Student: A methionine lies on a strand among the many lysines of this site, part of a DUF1738 domain-containing protein from Flavobacteriales.

The target sequence is: MTTTTQTIHQAMQNCNSKEEKKQLLKSLSIQAKEAIELGTTEEATVNSVLISWLTNEEHQEFNGFWEWKKKGFKVKKGEQGFFVWSKKMKSKDKQSEDEDKEYTFYSLAYLFSNAQVEPITPKENA

The starting minibinder, 66 residues long, is: EEFANDEEMTRDEMIAKLRELYADLMQAKEDEDTSLIQQFADQLEDVMFALNGGKPFYPKDIMQYL

Backbone model:
């Protein structure tokens, strides 16, 4: 198992389905929790550990699609976002009867790095 | 478990996220950006599944939130 930024970048880029991405996140999350417990990171949450592991010289700032847009940037065509966990979502119908099953939804939250975006600029203002 | 994110999305937050995703998906389709189409569709599917009580949904189910 590797913890290098380049290896994690490649693993995320090689996932094609939601299930593959979620399985990768589950595996990385176990390692992130271990790092927090051992104190080998200053980060306090799994998502923040994941972002720190994704950070290198090329990829230094990570934001969602809308946050980049608010900053005046758009995601380049064809970019695959990195991913972390969303907030929990619940399905009401399945939660009412089988509480010992996992009925909360964790979805993917896509983050795009500074290397994956470009300015939303009128070219005539250059 | 609490390894990822302890915060839970409220229903209002899920509806807002759905609107955001739908707009983004439509823009990605217009731009023919296959990568973003997949990414937004995957997220939209999960949000709609949660909003629809853990059941399959139809396009008209999305419209009620927009």
């Amino acid at each position: 198992m590797t913890t290098t930024t380049q290896t994690i970048h490649q693993a995320m880029q090689n996932c094609n389905s939601k299930e593959e991405k979620k399985q990768l996140l589950k595996s990385l999350s176990i390692q992130a929790k271990e790092a927090i417990e051992l104190g080998t990171t200053e980060e306090a949450t799994v998502n923040s550990v994941l972002i720190s592991w994704l950070t290198n010289e090329e990829h230094q700032e990570f934001n969602g699609f809308w946050e980049w847009k608010k900053k005046g940037f758009k995601v380049k065509k064809g970019e695959q976002g990195f991913f972390v966990w969303s907030k929990k979502m619940k399905s009401k119908d399945k939660q009412s009867e089988d509480e010992d099953k996992e009925y909360t939804f964790y979805s993917l939250a896509y983050l795009f790095s500074n290397a994956q975006v470009e300015p939303i600029t009128p070219k005539e203002n250059a | 478990e609490e390894f990822a994110n302890d915060e839970e999305m409220t229903r209002d937050e899920m509806i807002a996220k759905l609107r955001e995703l739908y707009a983004d998906l439509m823009q990605a389709k217009e731009d023919e950006d296959t990568s973003l189409i997949q990414q937004f569709a995957d997220q939209l599917e999960d949000v709609m599944f949660a909003l629809n009580g853990g059941k399959p949904f139809y396009p008209k189910d999305i419209m009620q939130y927009l």

How do they meet?

Tutor: The binder presents an opening loop and two helices, all reaching that methionine, target Met89. Every structure and outcome here is a computational estimate, and none has been measured. Each step makes replacements in the parent sequence, meaning the best binder so far, and is compared with it.

Student: What comes of changing glutamine 39 to alanine, glutamate 45 to histidine and aspartate 46 to glutamate, all in the second helix?

Tutor: The design ranks far worse. Ala39 cannot make glutamine's hydrogen bonds to the backbone of target Glu79 and Gly81, and His45 gives up a salt bridge to target Lys18. Glu46 still pairs with target Lys18 and Lys22 but loses the hydrogen bond to Ser107. Any of these losses could matter.

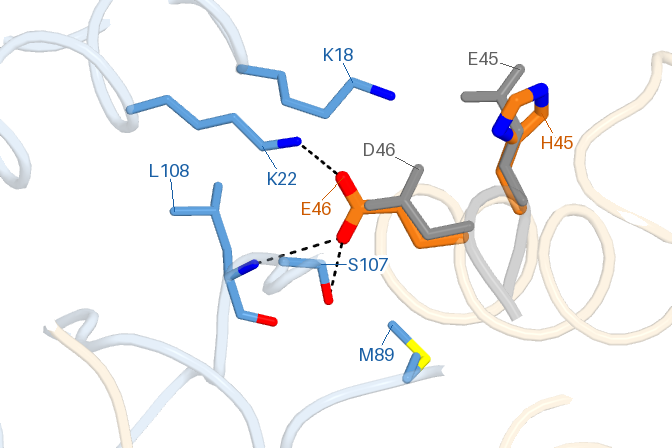
Aspartate 46 to glutamate and glutamate 45 to histidine, old side chains gray and new orange, with target Lys18, Lys22 and Ser107 in blue. In every panel, a dashed line is a polar contact in that particular model; the text follows the consensus of the predictions, so the two can differ.

Student: And phenylalanine 3 to isoleucine, aspartate 33 to proline and aspartate 46 to leucine?

Tutor: That is far inferior by the score. No reliable pose emerges, so the new contacts are unknown. Leucine cannot form Asp46's salt bridges, nor proline the hydrogen bond from binder Asp33 to target Gly78, which may explain it.

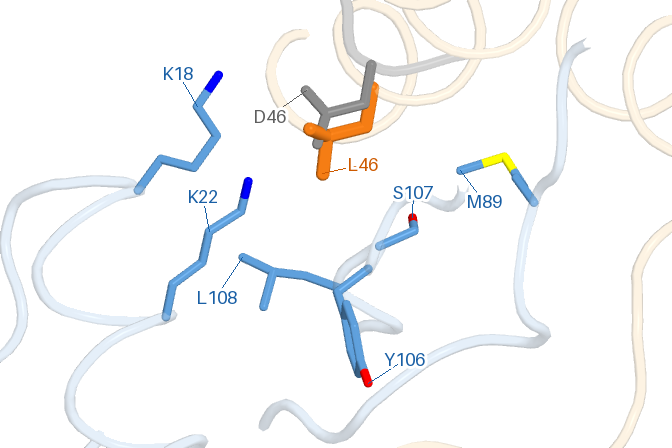
Aspartate 46 to leucine, with target Lys18, Lys22 and Ser107.

Student: What about asparagine 5 to threonine with glutamate 20 to isoleucine?

Tutor: It ranks about the same, so the parent sequence stays. Loop position 5 only grazes the target either way. In the first helix, Ile20 loses glutamate's contact with target Trp66, apparently at little cost.

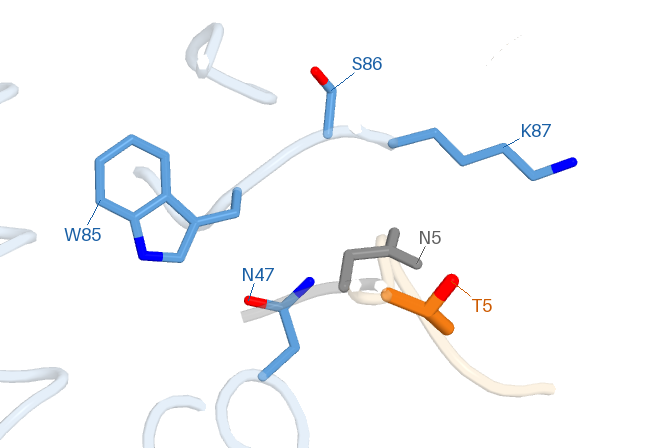
Asparagine 5 to threonine, with target Asn47 and Trp85.

Student: How do asparagine 5 to glutamate, aspartate 42 to alanine and aspartate 46 to serine fare?

Tutor: Together they rank worse. Glu5 gains a hydrogen bond to target Asn47, and Ser46 hydrogen-bonds to target Lys18 and Ser107. But the salt bridges from binder positions 45 and 46 vanish, and Ala42 hardly reaches Lys18. Neutral groups seem a poor substitute for acids beside these lysines.

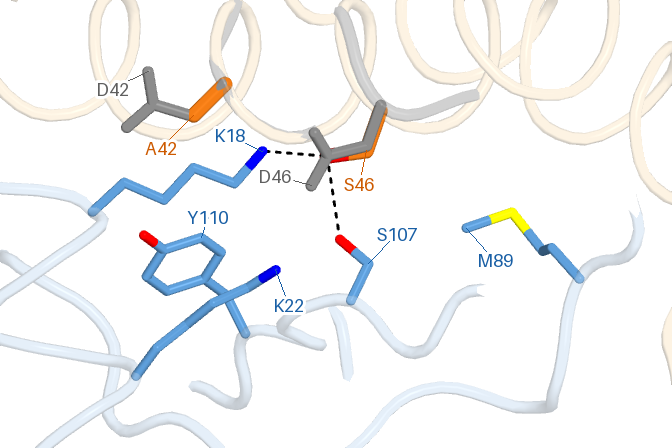
Aspartate 46 to serine and aspartate 42 to alanine, with target Lys18, Lys22 and Ser107.

Student: Suppose the step is asparagine 5 to alanine, aspartate 33 to asparagine and aspartate 46 to glutamate?

Tutor: It is inferior by the score. Ala5 stays marginal, and Glu46 keeps the salt bridges and hydrogen bond. However, Asn33, between the helices, loses the bond to target Gly78, and binder Gln39 lets go of the neighbouring target backbone. The damage may lie there.

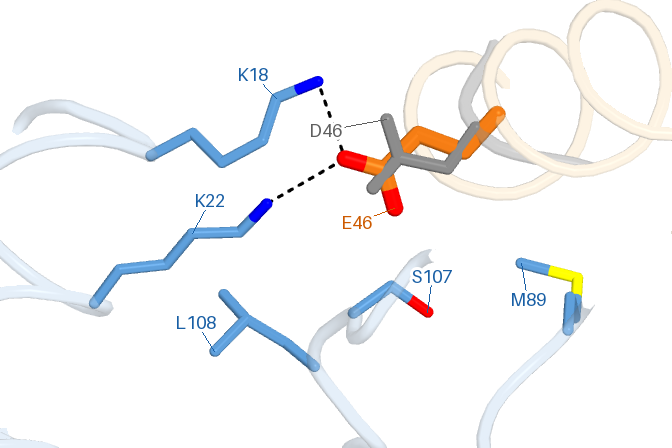
Aspartate 46 to glutamate, with target Lys18, Lys22 and Ser107.

Student: What of glutamate 1 to glutamine and glutamine 27 to isoleucine?

Tutor: This ranks better and becomes the parent sequence. The contacts don't explain why: position 1 loses only glancing contacts with target Lys33 and Tyr106, and position 27, in the first helix, has no stable partner before or after.

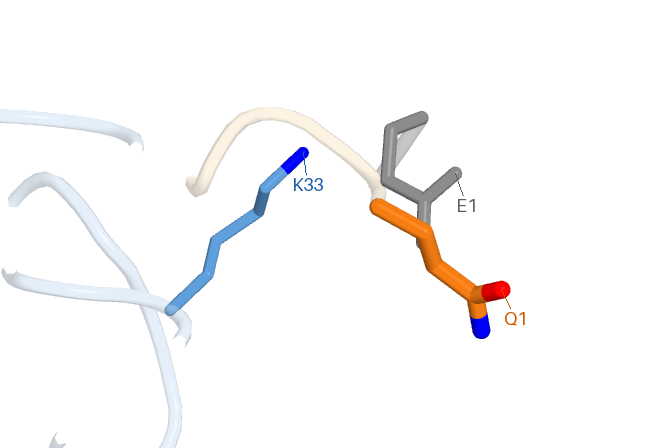
Glutamate 1 to glutamine, with target Lys33 and the old binder overlaid on the new pose.

Student: And glutamate 7 to alanine with aspartate 46 to asparagine?

Tutor: The pair ranks far worse. Ala7 loses a salt bridge to target Lys87 and a backbone hydrogen bond to Lys88. Asn46 resembles aspartate in shape but is uncharged, and no longer pairs with target Lys18 or Lys22. Lost charge is a likely cause, though the replacements cannot be separated.

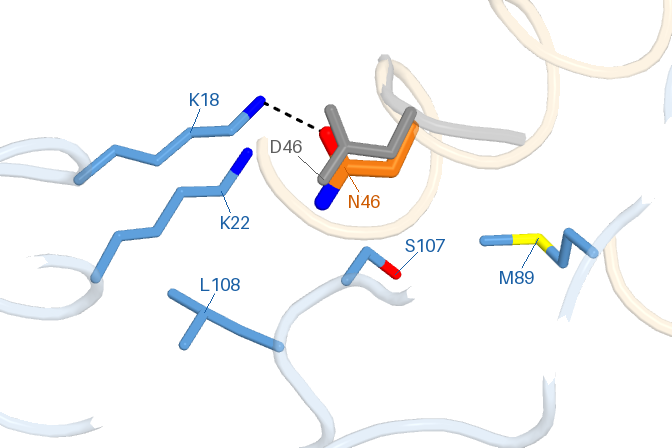
Aspartate 46 to asparagine, with target Lys18, Lys22 and Ser107.

Student: How about phenylalanine 3 to tyrosine, glutamate 20 to leucine and lysine 55 to arginine?

Tutor: The result is level by the score and is not kept. Position 3 remains peripheral, and Leu20 rests on target Trp66 as glutamate does. Arg55 retains a salt bridge to target Asp93 and adds a hydrogen bond to Gln95, while binder Glu7 loses its salt bridge.

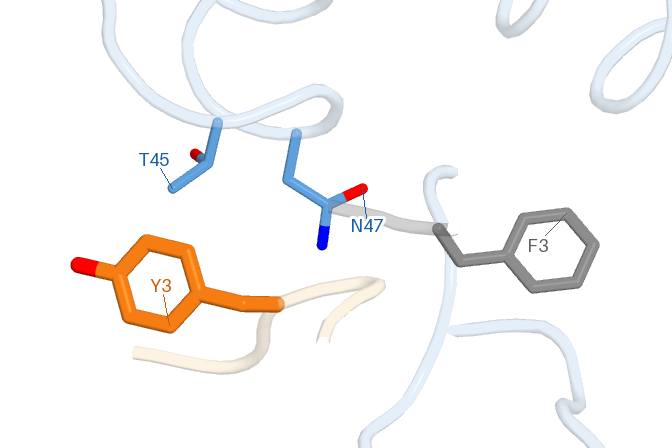
Phenylalanine 3 to tyrosine, with target Thr45 and Asn47, old binder overlaid.

Student: What follows from phenylalanine 40 to valine, aspartate 42 to phenylalanine and glycine 53 to phenylalanine?

Tutor: A design that ranks worse. The smaller Val40 no longer reaches target Phe65, and Phe42 loses aspartate's hydrogen bond to target Tyr110. Phe53 gains contacts along target Ser91 to Asp93, seemingly too little to compensate.

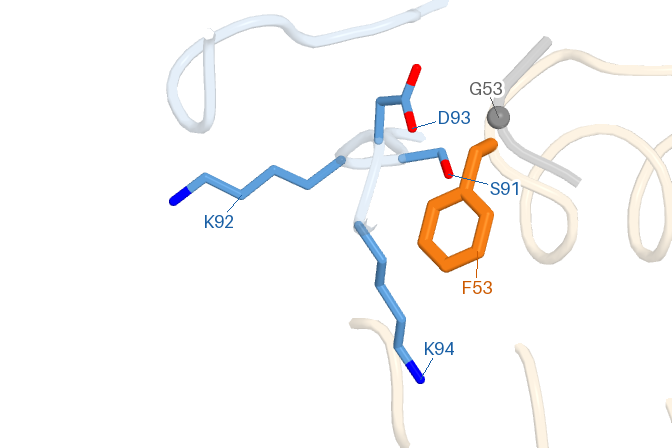
Glycine 53 to phenylalanine, with target Ser91, Lys92 and Asp93.

Student: And alanine 4 to phenylalanine, methionine 9 to valine and valine 47 to phenylalanine?

Tutor: By the score, that step is inferior. Phe4 trades target Val46 for Trp85 and Tyr106, while Val9 and Phe47 preserve contact with target Met89. Binder Asp42 loses its bond to target Tyr110, but the contacts offer no clear cause.

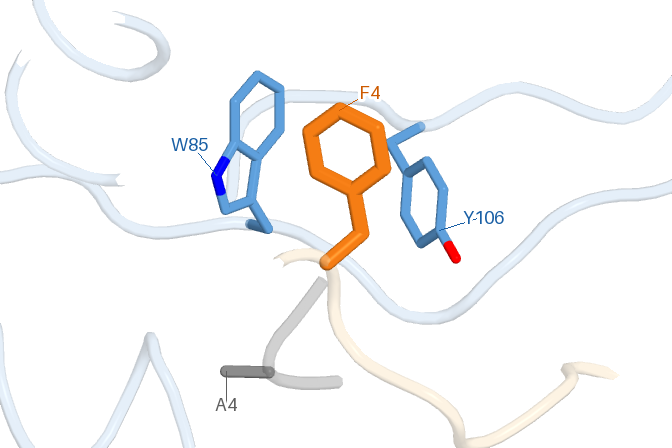
Alanine 4 to phenylalanine, with target Trp85 and Tyr106, old binder overlaid.

Student: What about aspartate 24 to glycine, aspartate 42 to glutamate and phenylalanine 49 to leucine?

Tutor: This is superior by the score and becomes the parent sequence. Glu42 keeps aspartate's contacts with target Lys18 and Tyr110 and, being longer, adds a salt bridge to Lys21. Gly24 gives up target Phe65, but binder Ile27 now lies against that ring and Ala23 against target Trp66, perhaps because removing a side chain lets the first helix settle closer. Leu49 still covers target Phe105. No single replacement can take the credit.

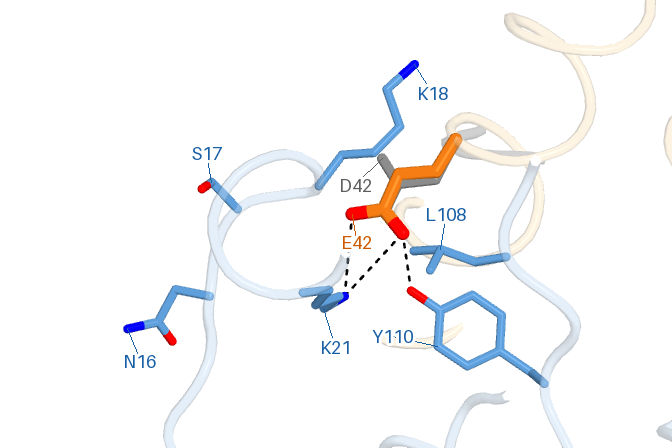
Aspartate 42 to glutamate, with target Lys18, Lys21 and Tyr110.

Student: From there, phenylalanine 3 to tyrosine and glutamate 20 to leucine?

Tutor: The rank hardly moves. Tyr3 keeps target Trp85, exchanging Lys26 and Ser29 for Tyr106. Leu20 preserves both packing and a hydrogen bond with target Trp66; that bond uses the binder's backbone, so it doesn't require glutamate.

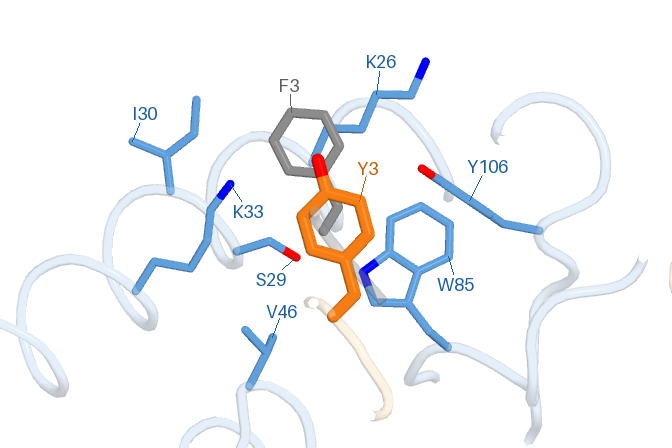
Phenylalanine 3 to tyrosine, with target Lys26, Trp85 and Tyr106.

Student: And phenylalanine 3 to tyrosine with lysine 55 to arginine?

Tutor: It is comparable by the score. Tyr3 shifts to target Asn47 and Ile51, and Arg55 merely brushes target Gln95, where lysine has no lasting contact.

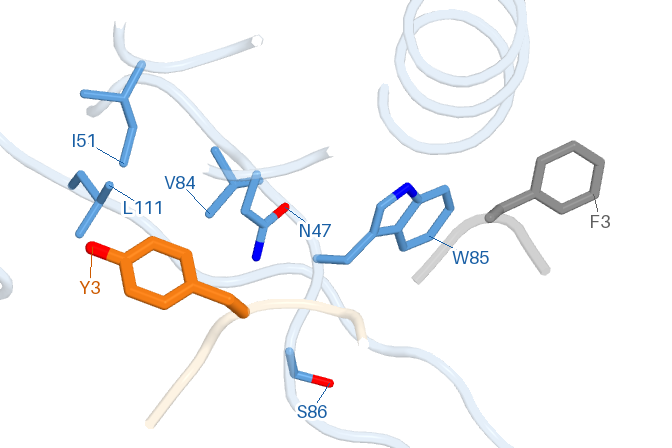
Phenylalanine 3 to tyrosine, with target Asn47 and Ile51, old binder overlaid.

Student: How do glutamate 20 to phenylalanine, aspartate 33 to tyrosine and leucine 36 to tyrosine do?

Tutor: They rank far worse. Tyr36 keeps target Phe65 and adds hydrogen bonds to the backbone of Val75 and Lys76. Yet Phe20 only skims target Trp66, Tyr33 loses the bond to target Gly78, and binder Gln39 loses its bond to target Glu79. The new contacts apparently cannot replace the old network.

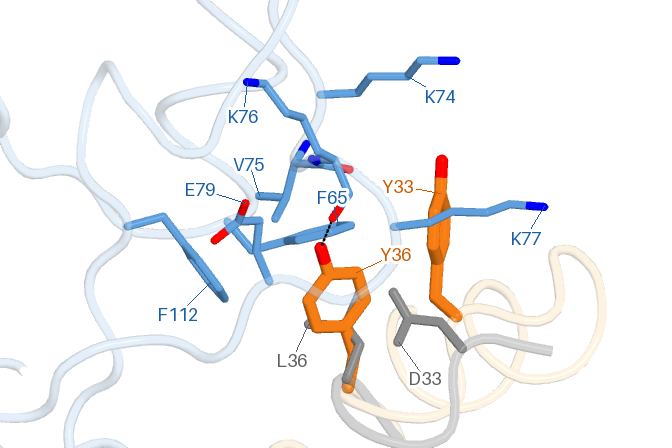
Leucine 36 to tyrosine and aspartate 33 to tyrosine, with target Phe65, Val75 and Lys77.

Student: What of phenylalanine 3 to tyrosine and alanine 4 to glycine?

Tutor: The ranking is essentially unchanged. Tyr3 retains only a light touch on target Trp85, and position 4, previously free, just grazes target Asn47.

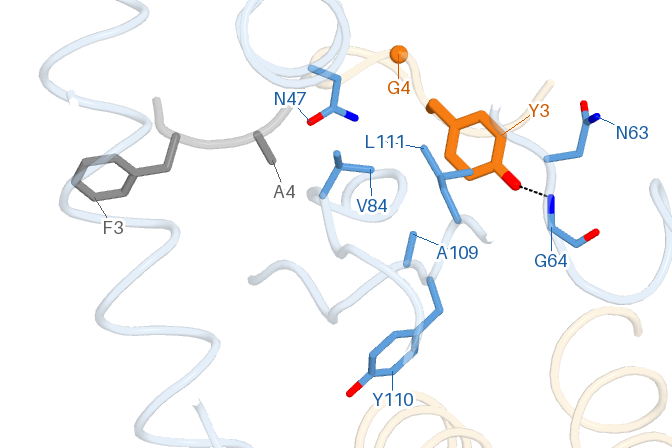
Phenylalanine 3 to tyrosine and alanine 4 to glycine, with target Asn47 and Val84, old binder overlaid.

Student: Aspartate 6 to glutamate and lysine 55 to arginine?

Tutor: That roughly ties with the parent sequence. Position 6 remains unengaged. Arg55 gains a salt bridge to target Asp93, so an added charge pair need not improve a design.

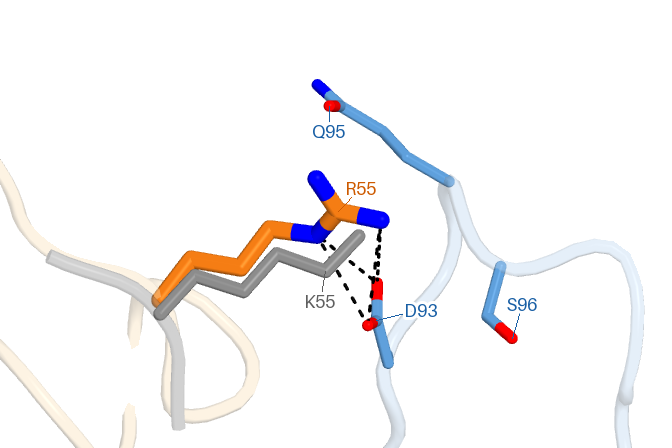
Lysine 55 to arginine, with target Asp93 and Gln95.

Student: And phenylalanine 3 to tyrosine with leucine 21 to asparagine?

Tutor: It ranks about equally. Tyr3 moves to target Asn47, and neither residue at position 21 holds a target contact.

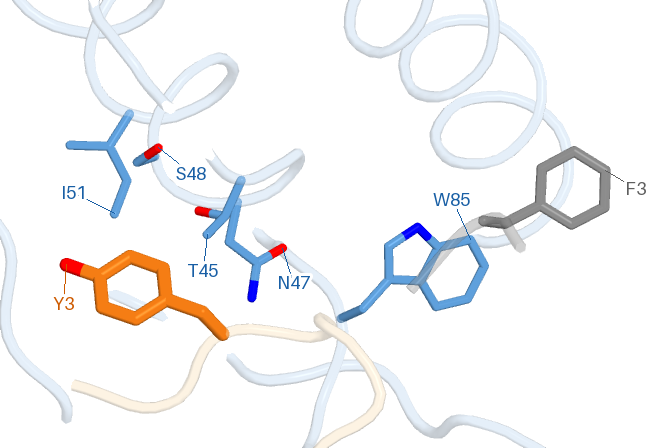
Phenylalanine 3 to tyrosine, with target Asn47 and Trp85, old binder overlaid.

Student: What about phenylalanine 3 to tyrosine, aspartate 12 to alanine and glutamate 20 to leucine?

Tutor: The score shows no real difference. Tyr3 stays on target Trp85 and Leu20 on target Trp66, while position 12 has no partner in either form.

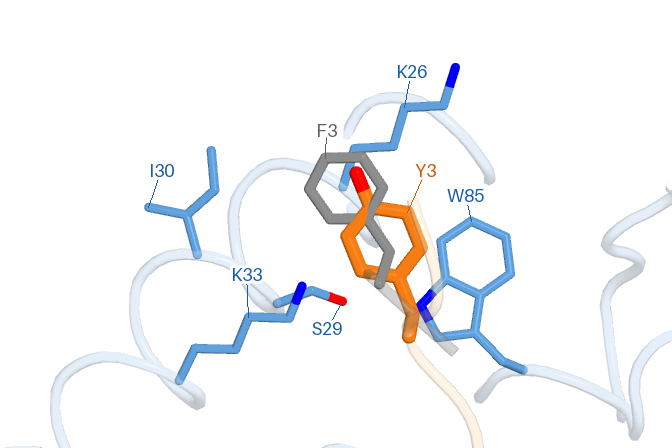
Phenylalanine 3 to tyrosine, with target Lys26, Ser29 and Trp85.

Student: And phenylalanine 3 to asparagine with arginine 11 to glutamate?

Tutor: This ranks about the same. Position 11 makes no stable contact either way. Asn3 abandons target Lys26, Ser29 and Trp85, suggesting that the ring's packing there is dispensable.

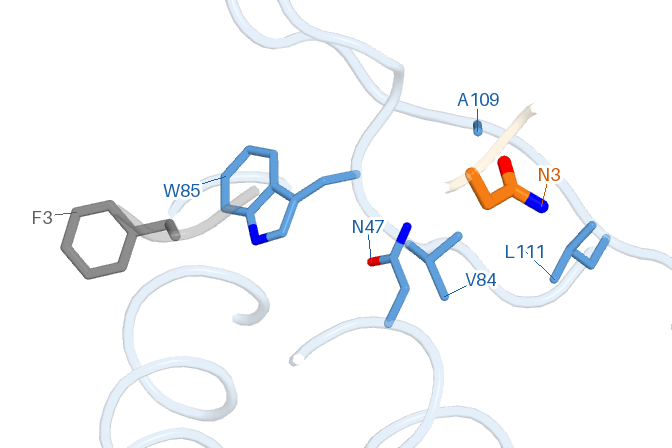
Phenylalanine 3 to asparagine, with target Asn47 and Trp85, old binder overlaid.

Student: Which design is best overall?

Tutor: The one carrying glutamate 1 to glutamine, aspartate 24 to glycine, glutamine 27 to isoleucine, aspartate 42 to glutamate and phenylalanine 49 to leucine. It ranks far better than the start, with a confidently predicted interface.

Its sequence is: QEFANDEEMTRDEMIAKLRELYAGLMIAKEDEDTSLIQQFAEQLEDVMLALNGGKPFYPKDIMQYL

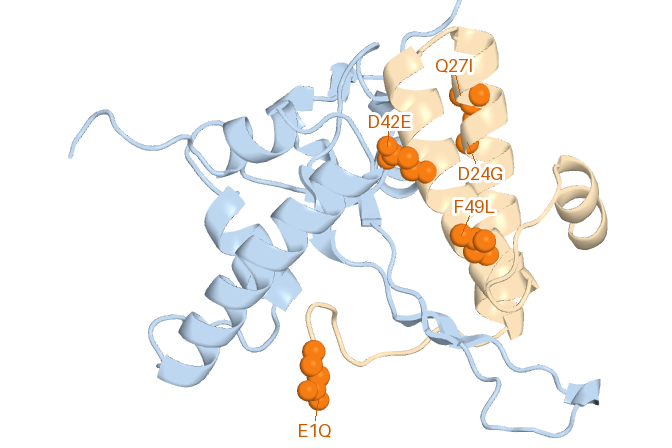
The final complex, target pale blue and binder pale orange, with side chains that differ from the start as orange spheres.

Student: So what does this target want from a binder?

Tutor: The predictions favor an acidic face on the second helix, with Glu42, Glu45 and Asp46 meeting the target's cluster of Lys18, Lys21 and Lys22. They also favor binder Asp33 and Gln39, polar side chains that hydrogen-bond to the target backbone from Gly78 to Gly81. Every step replacing Asp33, Gln39 or Asp46 ranks worse, though always alongside other replacements.

Nonpolar packing completes the modelled interface: binder Ala23, Ile27, Leu36 and Phe40 over target Phe65 and Trp66, with a small residue at 24, and binder Met9, Val47, Leu49 and Ala50 over target Met89 and Phe105. Binder positions 3 and 55 look tolerant. The predictions argue against neutralizing the acidic face or trading those hydrogen bonds for bulky rings.